Target, an ABM domain-containing protein from Endozoicomonas: MKELPAFCSIHPYFRVKPERMDSFSQLMTDFVERTQNEEGVIFYGFTCHGNEVLCREAYINAHALLHHLDNVADLLDEASKIAELTRLEIHGSEADITHLREPLAKWQPDFYTFKLGFIH

Starting nanobody, numbered sequentially along the chain: QVQLVESGGRLVQTGGSLRLSCAASGDLSSINEMGWFRQAPGKEREFVAAIGRRSGLAYYADSVAGRFTISRDNAKNTVALQMNSLKPEDTAIYYCAANKLPGSLGVYDYWGQGTQVTVSS

This is the structural model for those sequences.
Amino acid sequence: MKELPAFCSIHPYFRVKPERMDSFSQLMTDFVERTQNEEGVIFYGFTCHGNEVLCREAYINAHALLHHLDNVADLLDEASKIAELTRLEIHGSEADITHLREPLAKWQPDFYTFKLGFIH
Amino acid sequence: QVQLVESGGRLVQTGGSLRLSCAASGDLSSINEMGWFRQAPGKEREFVAAIGRRSGLAYYADSVAGRFTISRDNAKNTVALQMNSLKPEDTAIYYCAANKLPGSLGVYDYWGQGTQVTVSS
């Protein structure tokens, strides 16, 4: 039986001002371009439903996730001017979540601890 | 080029506290994350703590979590490591390090000369 995968993911949900969707689309491009060279990112992508946007993203550990947030800090500032963060979820092992509770507290995330599963 | 200079290492007793500082100079636009590593005699260099220069978000090794605090002062381009509840096992040369933009996780491109911390029984 293989061990549970050792990674964590962050799931920001944005509600974009409808008149600012073109601007947010440019930010999404900038986020992807900035992130694609991070060695700790496993997957990264935006999905949309109208003006509701979710970024699906995973990192090899908590350090990689924090490194990403630093890498895109200015883009997050820009996003906050044209979109509302309506929900933030963090999924991971208890060990990774322990590293993330304090540094991410200001965004009031919901934490989900791995119970069962696999990744191929 | 980036230059990192550590200071503050000295002899302290078990249970004591010590604050290390690292000053960065040079092309600071080229660095992203700064951190601390340590190396005890006969052991491999190990990660201690890191902080993002843009975000201020910190990450700690399990062995020091709750005892050490990393902080930054972007106006002075310094990073500090506050070390509390020191143990003999914390005895090591402490190195300041920084990674380059766009940074590779865990690959630190710039290193200081190190500062000795000794924790006596």

All structures and outcomes here come from computational prediction, and none has been confirmed by experiment.

## Candidate 1

E33V+Y59F+L105F greatly reduces predicted binding. In CDR1, E33 hydrogen-bonds to the target's H63 and packs against it, whereas valine cannot make that bond and only grazes the target. In CDR2, F59 keeps the tyrosine's packing partners, while F105 in CDR3 loses the leucine's contact with target H67. Poorer engagement of these histidines is a plausible cause, and the starting design remains the current lead.

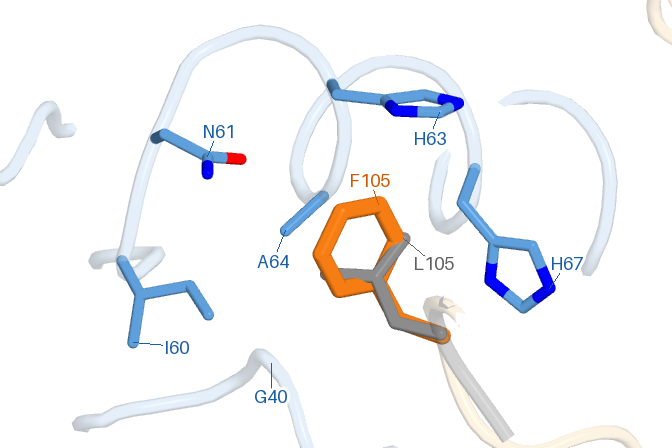
L105F beside target I60, H63, A64 and H67, with the old side chain gray, the new one orange and target residues blue. Only one of the repeated predictions is pictured each time, with dashes for its possible hydrogen bonds; the text counts only contacts that most of the models share.

## Candidate 2

With L57Y+L105T, the modelled interface deteriorates sharply. The binder's L57 normally rests on a hydrophobic patch formed by target L66, L69 and P103, and tyrosine may be too bulky there. This candidate cannot be placed reliably on the target, however, so there are no new contacts to show which change is responsible.

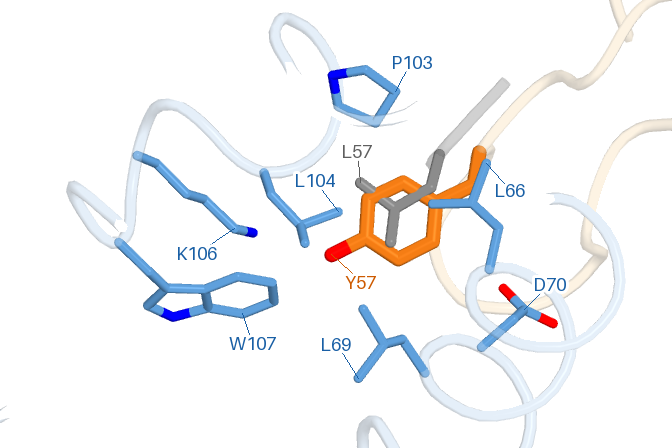
L57Y with target L66, L69, P103 and W107.

## Candidate 3

R53L+L105T improves predicted binding, and this becomes the current lead. Position 53 in CDR2 hydrogen-bonds to target D70 through its backbone, so leucine keeps the bond. The smaller T105 stays against target H63 and A64 but gives up I60 and H67. These contacts do not explain the gain. Since threonine is acceptable here, suspicion for the previous result falls mainly on L57Y.

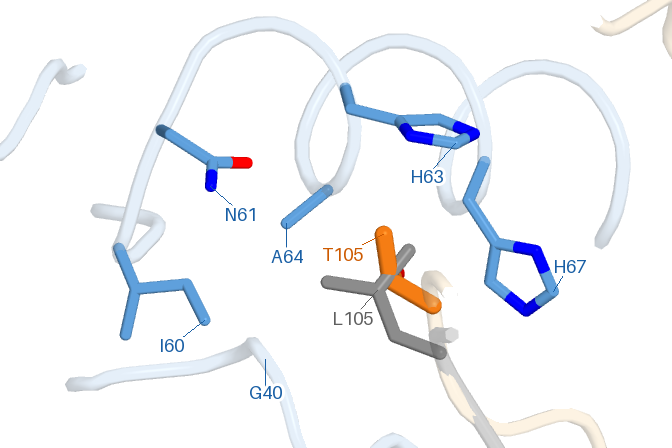
L105T next to target I60, H63, A64 and H67.

## Candidate 4

The modelled interaction gets stronger with L101N+P102G+G106D, all in CDR3. P102 only brushed target N37, but G102 forms a backbone-to-backbone hydrogen bond with target E39 and a backbone bond to H67. Glycine has the amide hydrogen and flexibility that proline lacks, which may let the loop settle onto the target.

N101 makes only light contact and D106 has no steady partner. Elsewhere, the binder's E33 gains a hydrogen bond to target H67, while S104 loses its bond to target E39. The glycine is the likeliest contributor, though it is not tested alone, and all three changes pass into the current lead.

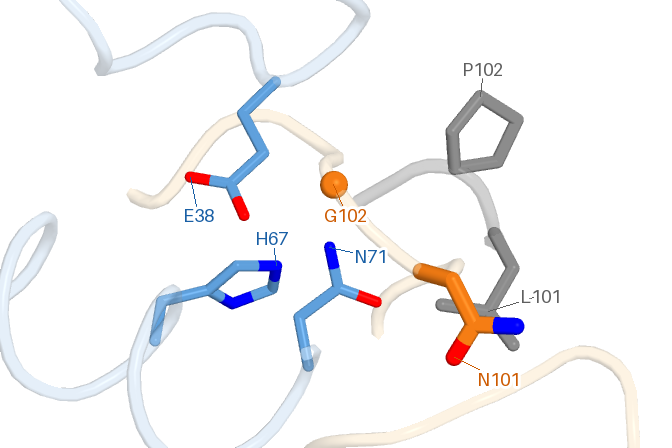
P102G and L101N near target E38, H67 and N71, with the old binder laid onto the new pose.

## Candidate 5

N32H+L57Y+Y59E makes a far poorer predicted binder, with no dependable binding orientation. N32 had only light contacts, but L57 and Y59 together covered target A62, H63, L66, L69, H99 and P103. Tyrosine at 57 is again suspect, and glutamate at 59 would replace a broad packing surface with a charge next to the target's L66.

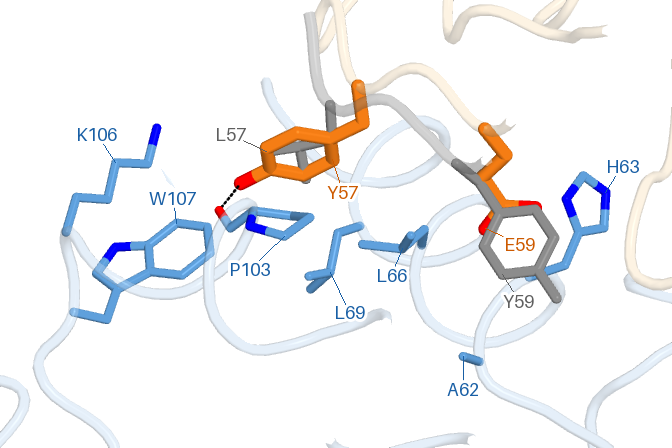
L57Y and Y59E among target A62, H63, L66, L69 and P103.

## Candidate 6

G52Y+Y59H+S104H is expected to hurt binding. Where G52 hardly reached the target, tyrosine lies against target L66, H67 and D70 and hydrogen-bonds to H63 and the H67 backbone. H59 keeps target L66 and H99 but trades A62 and H63 for P103, and H104 meets target E39 and I60.

The binder shifts, however, losing the bonds from its E33 to target H67 and from its L53 to target D70, along with framework F47's packing against target H63. The new contacts apparently do not repay those displaced.

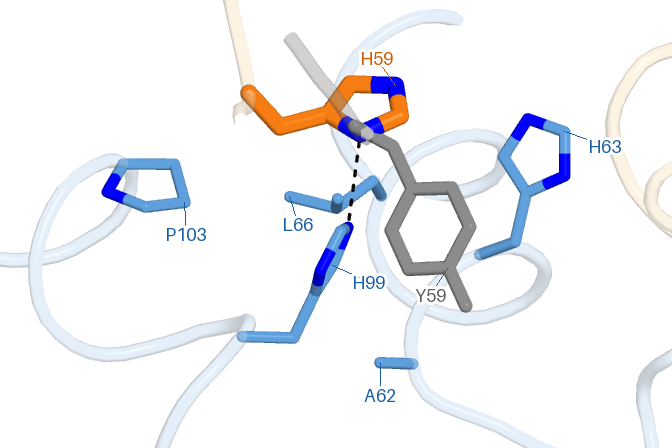
Y59H alongside target A62, H63, L66, H99 and P103.

## Candidate 7

Predicted binding is reduced by N32H+R54Y. H32 packs against target N71, where asparagine made only glancing contact, and Y54 retains the arginine's backbone bond and packing with target D70. The contacts offer no clear explanation, although removing a positive charge beside that aspartate could be unfavorable.

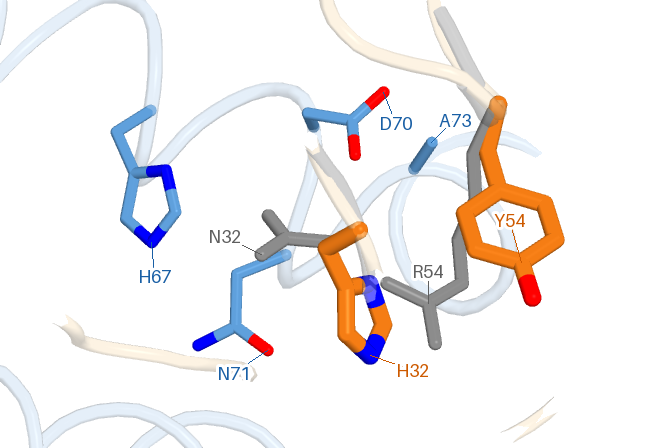
R54Y and N32H with target H67, D70, N71 and A73.

## Candidate 8

After L57F+T105K+Y108L, the modelled interaction is much weaker. F57 keeps the leucine's hydrophobic partners and also reaches target W107, so the visible losses are in CDR3. K105 gives up threonine's packing against target H63 and H67, and L108 loses the hydrogen bond that tyrosine made to H63. Releasing these histidines may account for the drop, though phenylalanine could contribute too.

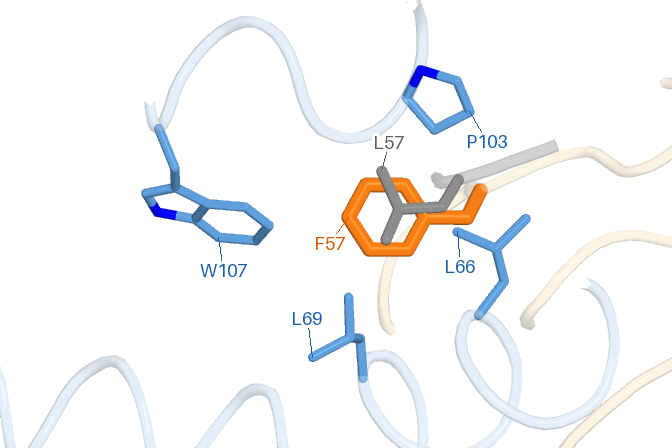
L57F beside target L66, L69, P103 and W107.

## Candidate 9

N32Y+E33Y+A50R causes the modelled interface to deteriorate severely, and no reliable complex emerges. In the current lead, E33 hydrogen-bonds to target H63 and H67, with the binder's N32 and A50 just touching the same helix. Enlarging all three probably crowds that surface, and it removes a carboxylate well suited to pairing with histidine.

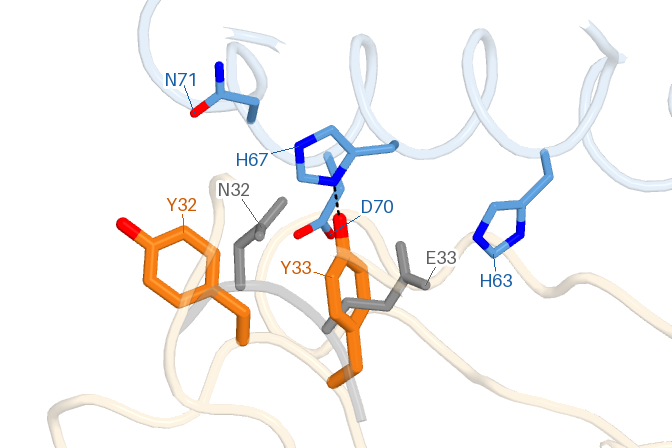
E33Y and N32Y near target H63, H67, D70 and N71.

## Candidate 10

N32I+T105S yields a poorer predicted binder. I32 turns a light touch on target H67 into packing, but S105 loses H67 and keeps only H63. The backbone bond from the binder's G103 to target H67 also disappears. Threonine's methyl group may help seat CDR3 against this histidine, although the effects of the two changes cannot be separated.

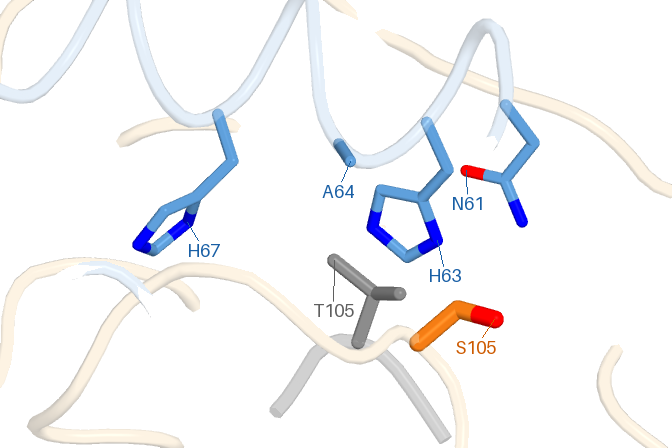
T105S with target N61, H63, A64 and H67.

## Candidate 11

G56W+L57V+G102V is expected to hurt binding badly. The binder's placement becomes uncertain, leaving only the old contacts to reason from. A branched valine could disfavor the conformation that lets G102 bond to target E39 and H67. In CDR2, V57 has less reach toward the hydrophobic patch, and W56 adds considerable bulk near target D70.

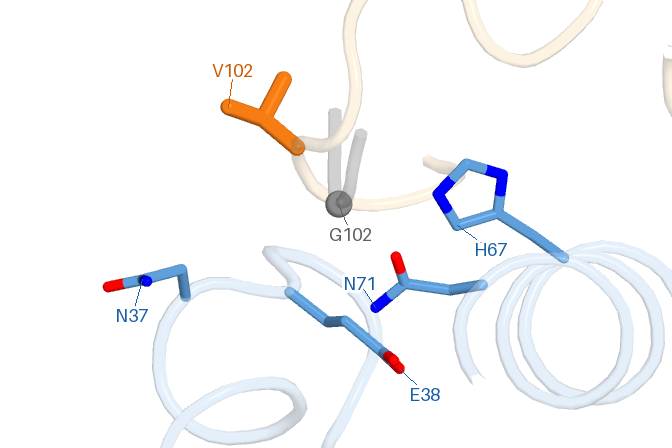
G102V beside target N37, E38, H67 and N71.

## Candidate 12

With A58Y+Y59W+S104K, predicted binding is greatly reduced. Y58 gains contacts with target E102 and P103, and K104 lies against target E39. W59 hydrogen-bonds to target H63 but no longer covers A62 or H99. As in candidate 6, the binder's F47 comes off target H63 and its L53 loses the bond to target D70, suggesting that larger side chains disturb the existing fit.

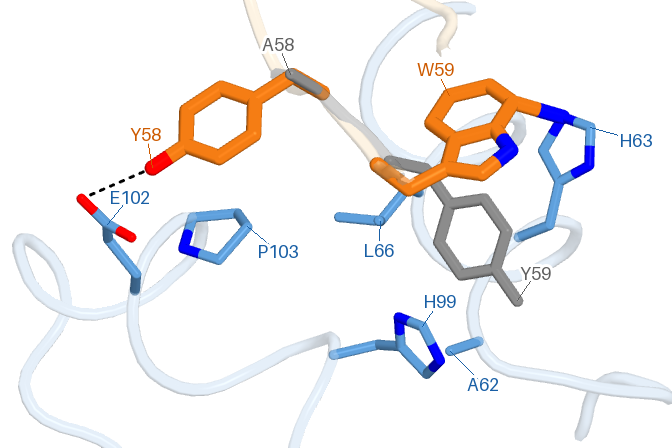
Y59W and A58Y among target H63, L66, H99, E102 and P103.

## Candidate 13

The modelled interaction gets far weaker with G52R+R54N+S55T, and the predicted arrangement is too uncertain to read. This CDR2 turn normally holds target D70 through the backbones of R54 and S55 and the serine's hydroxyl. An arginine in place of G52, or a branch at 55, could distort that close fit even though threonine keeps a hydroxyl.

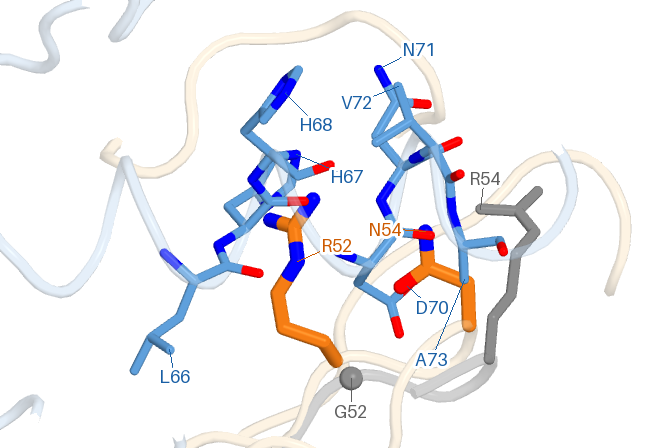
R54N and G52R near target H67, D70 and N71, with the variant laid onto the earlier design's pose.

## Candidate 14

R54L+N99H+T105Y reduces predicted binding. Y105 spreads beyond threonine's footprint onto target G40, I60, N61 and A64, hydrogen-bonding to N61. L54 keeps the backbone bond to target D70 but shifts its packing to A73, and binder position 99 loses its faint contact with target H67. The binder's E33 and G103 both lose their bonds to that histidine, which may outweigh the wider packing.

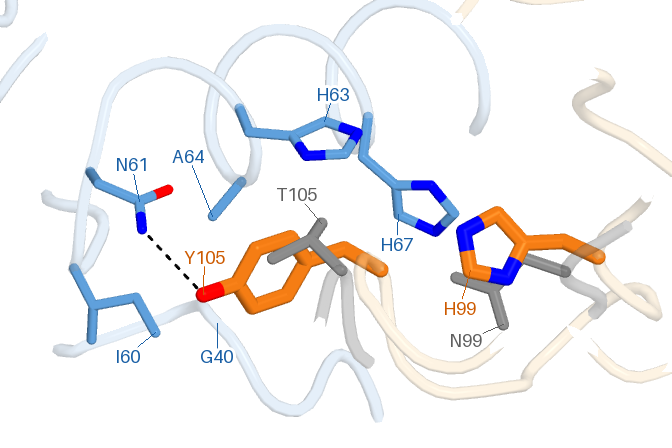
T105Y and N99H with target I60, N61, H63, A64 and H67.

## Candidate 15

A50E+R54I+L57M gives a much poorer predicted binder. M57 keeps the leucine's partners, and E50 gains a hydrogen bond to target H63. The binder's E33, however, loses its own bond to H63 and sits against the like-charged target D70. Binder positions 53, 54 and 55 all lose their backbone bonds to D70, leaving I54 against target A73. That loosening of CDR2 is the most likely cause.

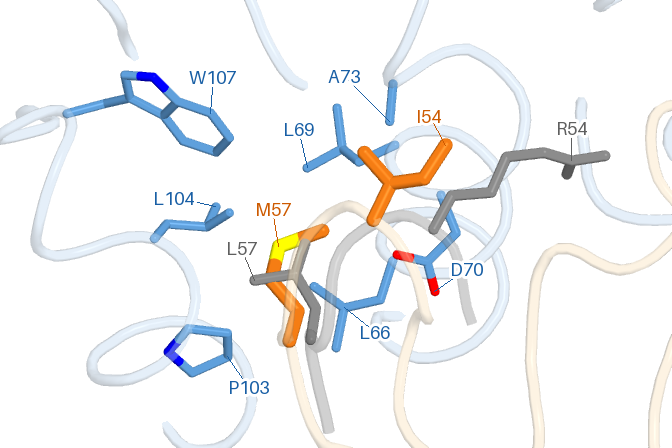
L57M and R54I beside target L66, L69, D70, A73 and P103.

## Candidate 16

The modelled interface deteriorates markedly with A58F+Y59G, leaving no trustworthy pose. Glycine removes the entire ring that lay across target A62, H63, L66 and H99. A phenylalanine at neighboring position 58, where alanine scarcely met the target, apparently cannot stand in for it.

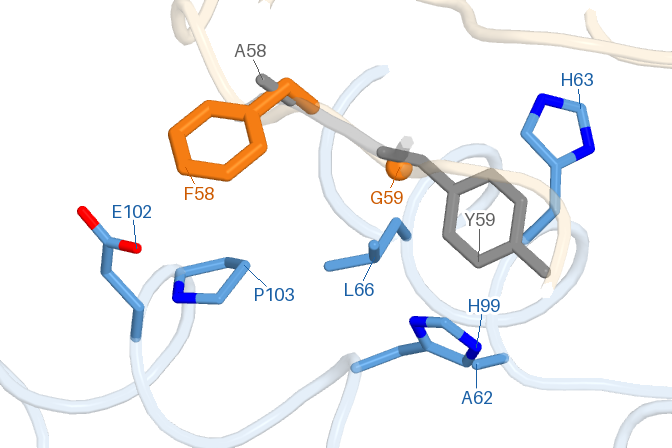
Y59G and A58F near target A62, H63, L66, H99 and P103.

## Candidate 17

L57D+A58D+G102S is expected to hurt binding severely, and the prediction settles on no clear complex. The aspartates would bring negative charge to the target's hydrophobic L66, L69 and P103, close to its acidic E102. Serine at binder position 102 may also restrict the backbone that bonds to target E39 and H67.

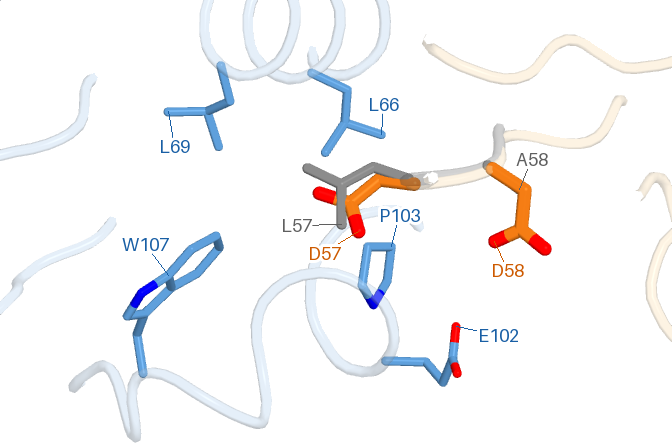
L57D and A58D with target L66, L69, E102 and P103, the variant laid onto the earlier design's pose.

## Candidate 18

E33D+G56A+Y59H improves predicted binding, and all three changes enter the current lead. The shorter D33 keeps a hydrogen bond to target H67 but loses H63 and lies near the like-charged D70. A56, like glycine, only skims D70. H59 preserves packing against target H63, L66 and H99 while giving up A62.

The visible gain is at the binder's unchanged N32, which now packs against target H67 and D70 and bonds to the H67 backbone. This may outweigh the loss of R54's packing against target D70 and of framework Y60's backbone bond to target H99. Y59H also appeared in candidate 6, so its effect there cannot be judged apart from the changes that accompanied it.

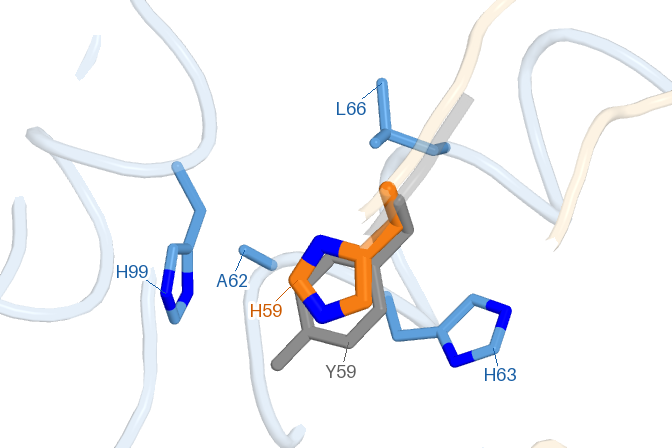
Y59H next to target A62, H63, L66 and H99.

## The resulting design

Candidate 18 is the best overall and a far better predicted binder than the start. It carries E33D+R53L+G56A+Y59H+L101N+P102G+L105T+G106D, accumulated through candidates 3, 4 and 18, and its interface is predicted with confidence.

Final sequence: QVQLVESGGRLVQTGGSLRLSCAASGDLSSINDMGWFRQAPGKEREFVAAIGLRSALAHYADSVAGRFTISRDNAKNTVALQMNSLKPEDTAIYYCAANKNGGSTDVYDYWGQGTQVTVSS

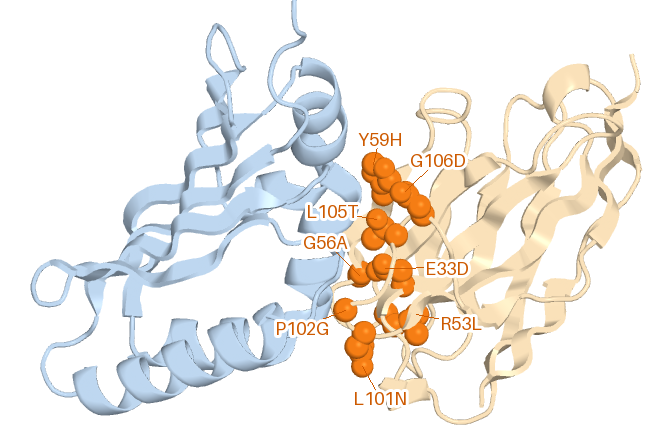
The whole final complex, with the target pale blue, the binder pale orange and side chains that differ from the start as orange spheres.

## What this target wants

The predictions favor a binder fitted closely to the target helix bearing H63, L66, H67 and D70. Because the changes always come in groups, preferences at single positions are inferences.

Target D70 is held by the backbone of binder residues 53 to 55, the S55 hydroxyl and, in the final model, a salt bridge from R54. Position 53 accepts leucine, while arginine remains the preferred residue at 54. Target H67 is met by compact polar side chains, the binder's N32 and D33, and by the backbones of G102 and G103. Glycine at 102 also bonds to the backbone of target E39.

For packing, the models favor leucine at binder position 57, against target L66, L69, P103 and W107. Every candidate that replaces it is a much poorer predicted binder. Position 59 suits a histidine or tyrosine ring across target H63, L66 and H99, and 105 suits threonine against target H63 and H67. The framework contributes as well, with F47 against target H63 and D62 bonded to target H99.

The predictions disfavor negative charge at binder positions 57 to 59, loss of the acid at 33, side chains at 102, and bulk at 50, 52, 56 or 58. Larger residues often add contacts, but here they do not improve predicted binding when hydrogen bonds to target H67 or D70 are lost in exchange.